# Sequential mutation of a minibinder against a 3D domain protein from Mitsuokella multacida

The target was a 3D domain protein from *Mitsuokella multacida*, possibly one domain of a longer chain. The binder was a 94-residue minibinder.

Target sequence: MASPLANASVLHPDYVESVEIKAVQELAQDQTRIVQGNVSAYTGGYVMANGERPHVGAVANDVLPFGTVVKINGREYVVKDRFGGNYGIERFDIYMDDESSCWDFGRQYVDVEIVGGI

Starting binder sequence: MLKVTLYMTADNAGGNGGRNLADLFAKAADEVIKEYDPDELAIIIYVSESIKYEIVRTELMKFAKAVESRGFEKKGFSDPEENVYKYLFKRRPQ

Predicted starting complex, target first:
């Protein structure tokens, strides 16, 4: 039996400590907020963390409440899923219908506008 | 039900720029499939940043097709971190 080339050790999210940001967001619930996002794309799965089936228009984030609307590259997404790790508010994963679309998106460091809940 | 997680790393693919990754990874996956006969296979791949994105894309998509040809269905794909890619496969029903 041959092993893979090497075992990798650890996958850690980029971590942004933004306690003040969260407090401001709670006090001014209608304010638009922009964060520098580390945005990727994913496909597959059977159910998102909010209980819905995966679909285009959904985005994963470990910090923002389900139902939060964010705008990325001019398009709105609704937070409906979690990574399930300890990722910060800046880390987003856009649901897409197929792997090829995920590769087309790649990884983008772009502004993410947090528009608010609906 | 047997779930296996396979970790693989591509440090540098030398003179061909990584165009042999699909074959190398397929051989490793074949050995794991033969040894364990898993029902689910999670594959986490670490790739050197020296390998161009389009080569990584081409080779990993070829690799995923190779795993599917071994009786699995691709059930997930993501890139949780820079230069890290994750696939989930499940064995097809008979």

All structures and all changes in binding were computed, not measured in the laboratory. Each design was compared with the parent sequence, meaning the best design up to that point.

The modelled site centered on a target helix carrying E99, S100, C102, W103 and D104. Beside it lay a strand and loop running from S40 to Y46, and a more polar region containing Y87, R91, R107 and Y109. In the starting design, binder helix 2 (Y53, V56, R57, L60, M61) lay against W103 and its neighbors. Strand 3 (K74, K75, F77) ran along the target's E99, T43 and G45, and the loop from D79 to E82 faced the arginines. Y85 and Y87 on binder strand 4 reached W103 and E99.

## 1. R57D + K75M

In the binder's helix 2, R57 formed a salt bridge with target D104, hydrogen-bonded to S100 and packed against W103. K75, on strand 3, paired with G45 through the backbone and lay against Y46. The double mutation was computed to be strongly unfavorable, and the parent sequence was kept. The model found no reliable placement for this binder, so its new contacts cannot be described. A likely factor is charge: aspartate at 57 would face D104 with like charge.

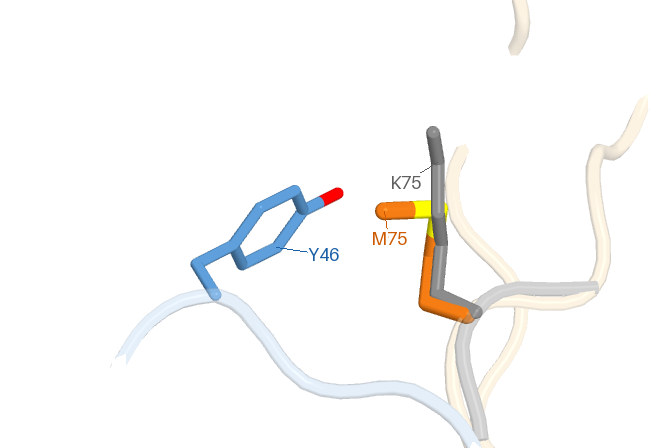
Close-up of K75M near target residue Y46, with the variant laid onto the parent pose; old side chain gray, new one orange, target blue. The close-ups each come from a single predicted structure, whose polar contacts are dashed; the text goes by what most predictions agree on, which may be fewer bonds.

## 2. M8I + Y46L + E82F

M8 on strand 1 made only slight contact with target A6, and the binder's own Y46 on strand 2 had no lasting contact. E82, in the loop after strand 3, packed against R107 and hydrogen-bonded to Y109. By the model, this design was less likely to bind than the parent, which stayed in place. F82 only grazed R107, the pose moved, and K75 lost its packing on target Y46. Phenylalanine can supply neither the charge nor the hydrogen bond of glutamate, which may have contributed.

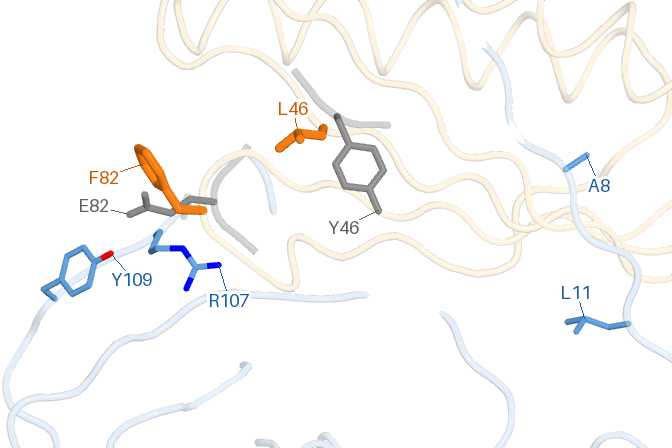
Close-up of E82F and Y46L, with target residues A8, L11, R107 and Y109.

## 3. F77L + E82Q

F77, on strand 3, packed against E99, C102 and W103 while its backbone paired with T43. E82 was the R107 and Y109 contact described above. Together the mutations were computed to be strongly unfavorable, leaving the parent sequence unchanged. L77 kept the T43 pairing and touched E99 and W103 but not C102; Q82 held Y109 without packing on R107. The loss of an aromatic ring at 77 and of a negative charge at 82 are both plausible causes, and this design cannot separate them.

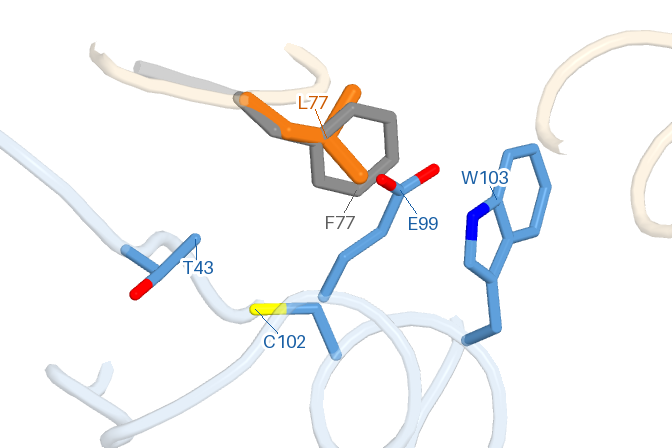
Close-up of F77L, with target residues T43, E99, C102 and W103.

## 4. L6F + M8Q

Both positions lie on strand 1, at the margin of the interface. L6 had no lasting target contact, and M8 only brushed A6. The model rated this design about equal to the parent, which was retained. Neither F6 nor Q8 made a lasting contact, although the pose shifted. The small effect fits positions that contribute little to the interface.

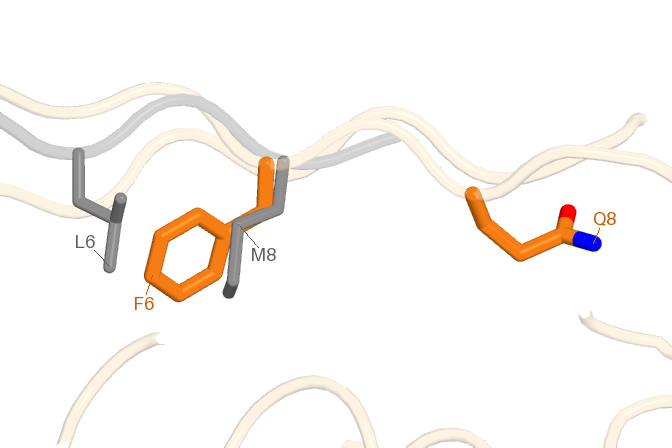
Close-up of L6F and M8Q, with the old binder laid onto the new pose; no target residue is close enough to be drawn.

## 5. Y7L + E31K + P80K

Y7 on strand 1 lightly touched N7 and A8 of the target, and E31 on helix 1 lightly touched A2. P80, in the loop after strand 3, made a backbone hydrogen bond to R91. This combination was computed to be unfavorable and was not carried forward. L7 and K31 lost their slight contacts, whereas K80 kept the bond to R91 and gained one to R107, both through its backbone. Placing a positive side chain near two arginines may have offset that gain.

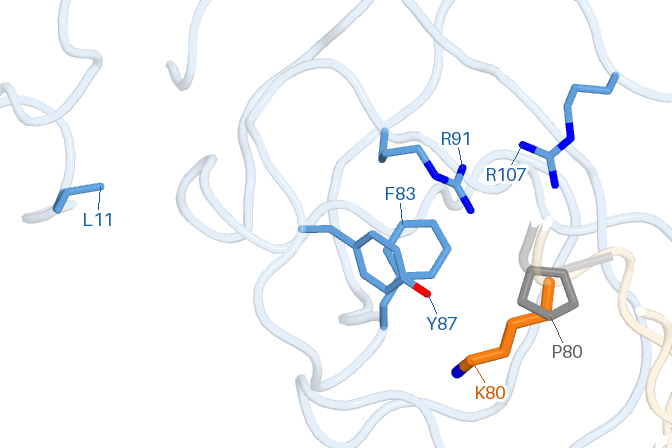
Close-up of P80K, with target residues L11, F83, Y87, R91 and R107.

## 6. E31F + F77L + S78Y

E31 again had only its faint contact with A2, and F77 its packing on E99, C102 and W103. S78, next along strand 3, lightly touched A41, Y42 and D93. The design was much less likely to bind than the parent, by the model, so the parent remained. Y78 packed against Y42 and hydrogen-bonded to the backbone of G45, but L77 no longer reached C102, and R57 lost its bond to the backbone of S100. The new tyrosine contacts evidently did not compensate, perhaps because leucine lacks the aromatic face of F77.

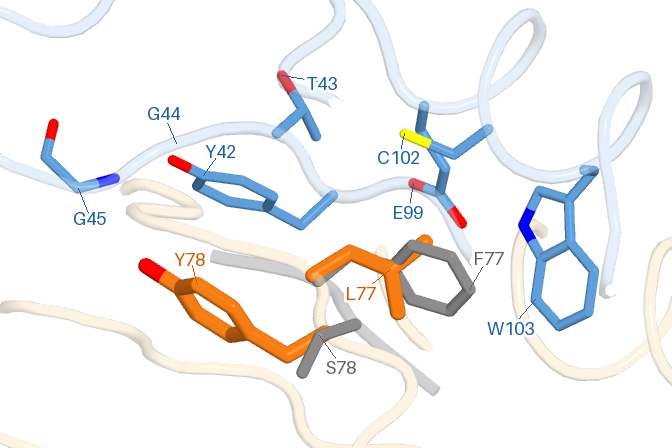
Close-up of F77L and S78Y, with target residues Y42, T43, G44, G45, E99, C102 and W103.

## 7. Y7F + L60K + K74L

Y7 was a slight contact at N7 and A8. L60 on helix 2 packed against W103, and K74 on strand 3 formed a salt bridge with E99. The triple mutation was computed to be strongly unfavorable, and the parent stood. No dependable pose emerged, so individual contacts cannot be compared. The changes put a charge where a nonpolar side chain had met W103 and removed the charge that had paired with E99, either of which could be harmful.

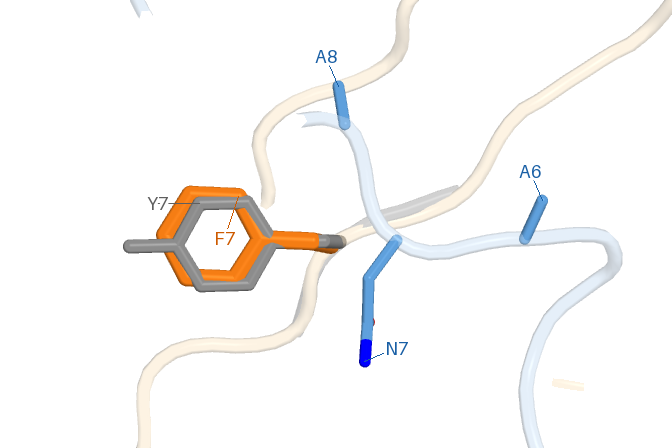
Close-up of Y7F, with target residues A6, N7 and A8 and the variant laid onto the parent pose.

## 8. I44M + S78R

I44, on strand 2, had no lasting target contact, and S78 only skimmed A41, Y42 and D93. The model saw essentially no difference between this design and the parent, which was kept. M44 remained without contact. R78 packed on Y42 and formed a salt bridge with D93, a sensible match of opposite charges, yet the added contacts brought no clear predicted gain.

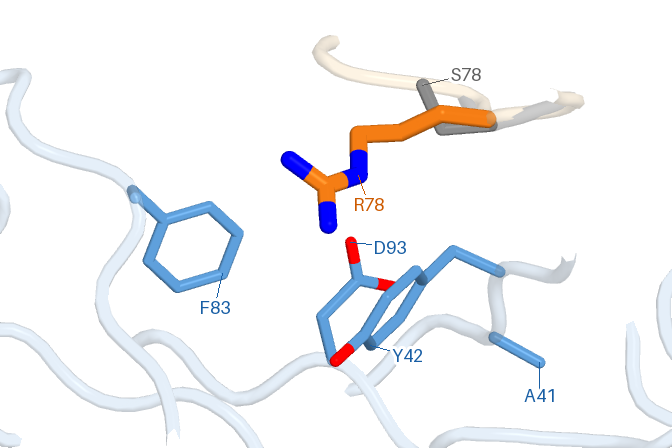
Close-up of S78R, with target residues A41, Y42, F83 and D93.

## 9. I44N + E81R + Y85N

I44 was again out of contact. E81, in the loop after strand 3, hydrogen-bonded to target Y87, and Y85 on strand 4 packed on W103. Against the parent, this design was computed to be strongly unfavorable and was dropped. N85 still touched W103, but R81 made only slight contact with Y87, R91 and R107. Arginine there adds positive charge beside two target arginines, a probable contributor.

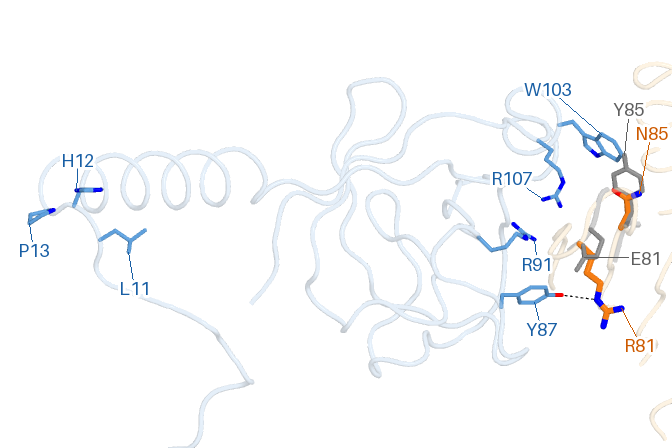
Close-up of E81R and Y85N, with target residues L11, H12, P13, Y87, R91, W103 and R107.

## 10. F25P + E82W

F25 sits on helix 1, away from any lasting target contact. E82 packed on R107 and hydrogen-bonded to Y109. Binding was predicted to be about as likely as for the parent sequence, which was not replaced. W82 kept both contacts and added packing on Y109, while K74 gained packing on E99. Tryptophan can both stack and hydrogen-bond, which may explain why the loss of glutamate's charge was tolerated.

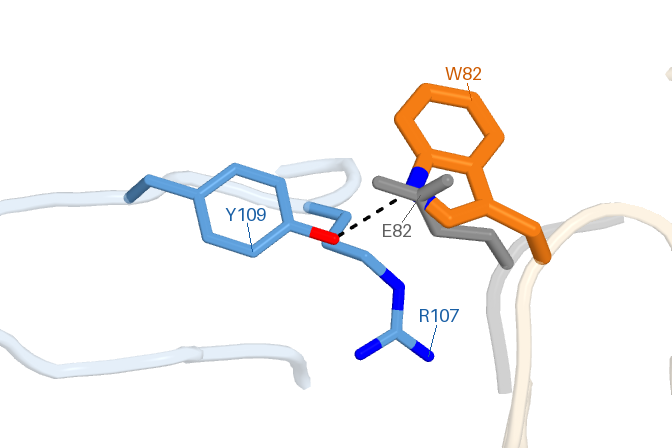
Close-up of E82W, with target residues R107 and Y109.

## 11. S48P + S50D + K75I

S48 and S50 lie in a loop with no lasting target contact. K75, on strand 3, paired with G45 through the backbone and packed on Y46. This design was computed to be favorable and became the new parent sequence. I75 preserved both contacts, and E81 added packing on Y87 as the pose shifted. A nonpolar side chain suits the ring of Y46, but the contacts changed little, and the three mutations were never separated.

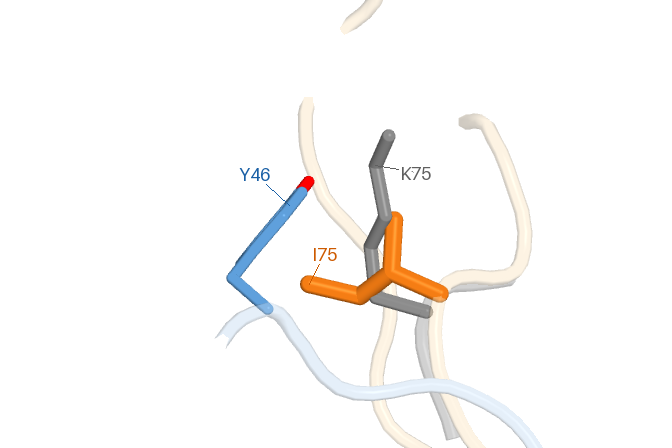
Close-up of K75I, with target residue Y46.

## 12. M61I + S78R + D79S

In the new parent, M61 on helix 2 packed on E99, S100 and W103, and S78 lightly touched A41 and Y42. D79, in the loop after strand 3, made backbone hydrogen bonds to R91 and R107 and a salt bridge with R107, though it also sat near the like charge of D93. The model judged the design much less likely to bind, and the parent was kept. R78 again packed on Y42 and paired with D93, but I61 reached only W103, and S79 kept only the backbone bond to R107. Serine's lack of charge would account for the lost salt bridge.

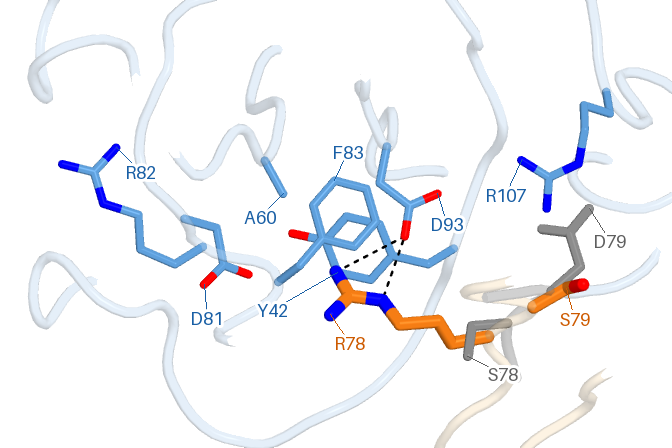
Close-up of D79S and S78R, with target residues Y42, A60, D81, R82, F83, D93 and R107.

## 13. E82V + Y85Q

E82 contributed its contacts with R107 and Y109, and Y85 its packing on W103. The pair was computed to be unfavorable, so the parent sequence persisted. V82 merely grazed R107 and Y109, while Q85 still packed on W103. E81 also lost its packing on Y87. Valine, being nonpolar, cannot replace the hydrogen bond to Y109.

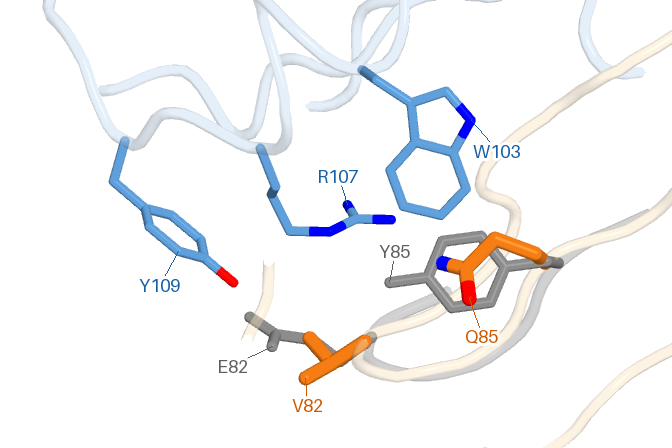
Close-up of E82V and Y85Q, with target residues W103, R107 and Y109.

## 14. V56A + D79N

V56, on helix 2, packed on W103. D79 held R91 and R107 but lay close to D93. Relative to the parent, this design was more likely to bind, by the model, and it replaced the parent sequence. A56 barely reached W103, whereas N79 retained both backbone bonds and hydrogen-bonded to R107 with its side chain. Neutral asparagine removes the repulsion with D93, a reasonable explanation, though the effect of V56A was not isolated.

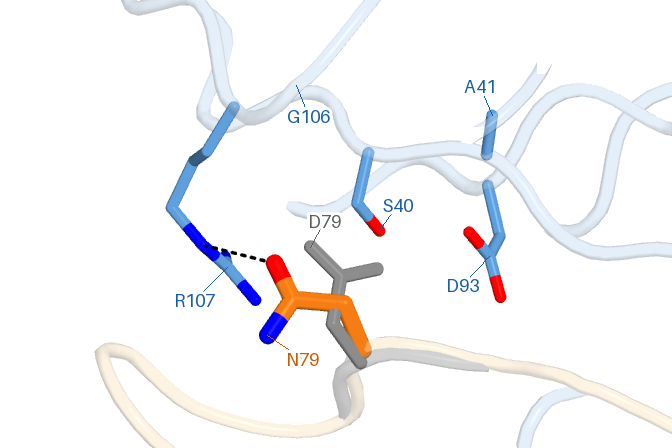
Close-up of D79N, with target residues S40, A41, D93, G106 and R107.

## 15. Y53T + F77H + E82Q

Y53, on helix 2, packed on W103 and hydrogen-bonded to its backbone. F77 packed on E99, C102 and W103, and E82 now formed a salt bridge with R107 as well as its bond to Y109. The combination was computed to be strongly unfavorable and was set aside. H77 kept F77's contacts and added a hydrogen bond to E99, but T53 lost its bond to W103, Q82 lost the salt bridge, and R57 and M61 each lost a contact with S100. The smaller threonine and uncharged glutamine plausibly weakened the interface.

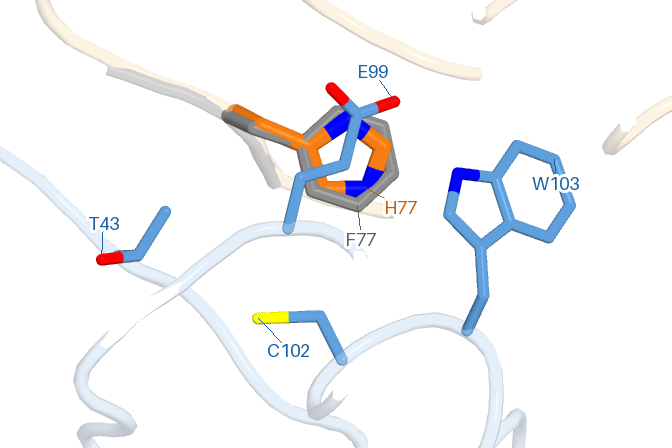
Close-up of F77H, with target residues T43, E99, C102 and W103.

## 16. I75L + F77Q + Y85L

I75 paired with G45 and packed on Y46, F77 covered E99, C102 and W103, and Y85 packed on W103. By the model, the triple mutant was much less likely to bind than the parent, which was retained. L75 and L85 kept their predecessors' contacts, and K90 gained a hydrogen bond to target Y46. Q77, however, packed only on E99, consistent with a polar side chain being a poor substitute for an aromatic one beside W103.

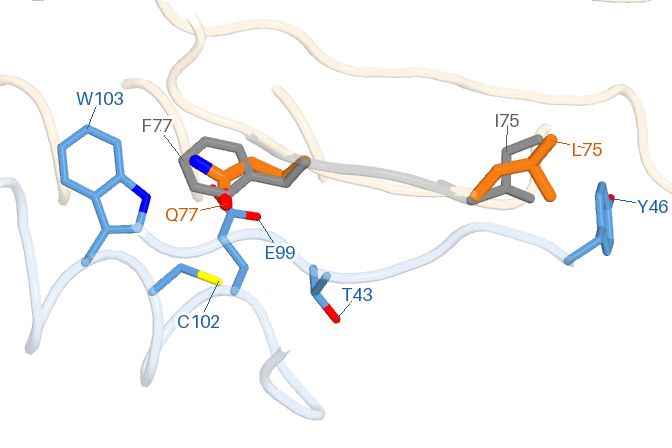
Close-up of F77Q and I75L, with target residues T43, Y46, E99, C102 and W103.

## 17. M61Y + F77W + E82P

M61 packed on E99, S100 and W103; F77 and E82 had the contacts described above. The mutations were computed to be strongly unfavorable together, and the parent remained. W77 kept F77's contacts and gained a hydrogen bond to E99, but Y61 lost lasting contact with the target, and P82 kept only packing on R107. Proline's side chain has no charge to pair with R107, one likely part of the loss.

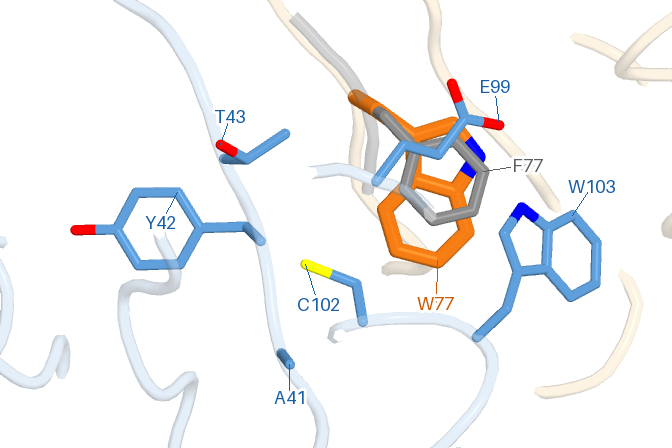
Close-up of F77W, with target residues A41, Y42, T43, E99, C102 and W103.

## 18. Y53W + F77W

Y53 and F77 both met W103, the former also through a hydrogen bond to its backbone. This double mutation was computed to be unfavorable, and the parent sequence was kept. W53 preserved Y53's contacts and added packing on G106; W77 again gained a hydrogen bond to E99. The listed contacts therefore do not explain the result, although the greater bulk of two tryptophans may have been hard to accommodate.

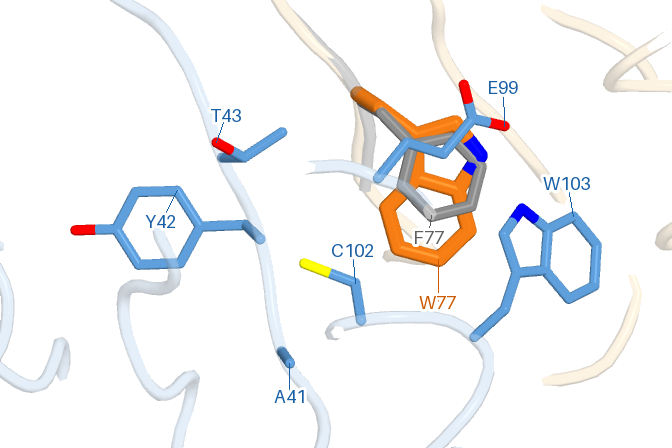
Close-up of F77W in the design also carrying Y53W, with target residues A41, Y42, T43, E99, C102 and W103.

## Best design

The best design overall was V56A + D79N, built on S48P + S50D + K75I. It was computed to be much more likely to bind than the starting sequence.

Final binder sequence: MLKVTLYMTADNAGGNGGRNLADLFAKAADEVIKEYDPDELAIIIYVPEDIKYEIARTELMKFAKAVESRGFEKIGFSNPEENVYKYLFKRRPQ

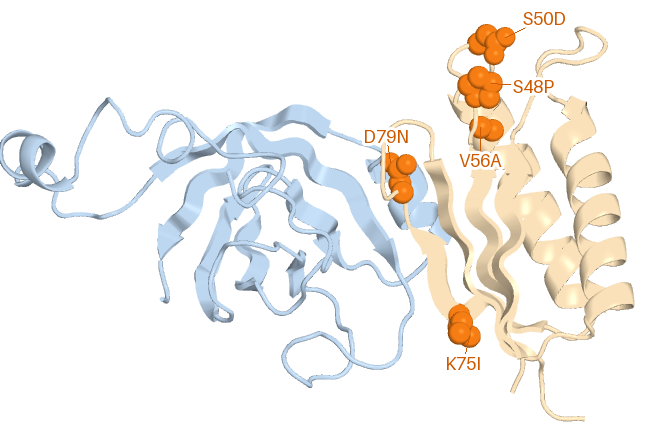
The whole final complex, with the target pale blue, the binder pale orange, and the side chains that differ from the start shown as orange spheres.

## What this target wants from a binder

The predictions favor a binder built around target W103. On helix 2, they favor keeping Y53, R57, L60 and M61: an aromatic residue that can hydrogen-bond, a positive charge for D104, and two nonpolar side chains. Every design that altered one of these was unfavorable, though always alongside other mutations. V56 seems less critical, since alanine was accepted in an improved design.

On strand 3, F77 is the most consistent signal. Leucine, histidine, glutamine and tryptophan all appeared in unfavorable designs, even where the contacts were largely kept. K74 suits E99 by charge, but was tested only in combination. At 75, isoleucine appeared in an improved design, while methionine and leucine appeared in poor ones with other disruptive changes, so the preference there is unsettled.

Near R91 and R107, the predictions favor polar or negative side chains. N79 was part of an improvement and S79 part of a loss. Glutamate at 82 looks sound, and tryptophan was tolerated; phenylalanine, glutamine, valine and proline all came in weaker designs. Y85 is best left alone on present evidence, and the binder's Y87, which contacts E99, was never tested.

What to avoid is added positive charge at 80 or 81, close to the target's arginines, and negative charge facing D104 or D93. Extra contacts alone are a poor guide: R78 gained a salt bridge with D93 without a clear predicted benefit.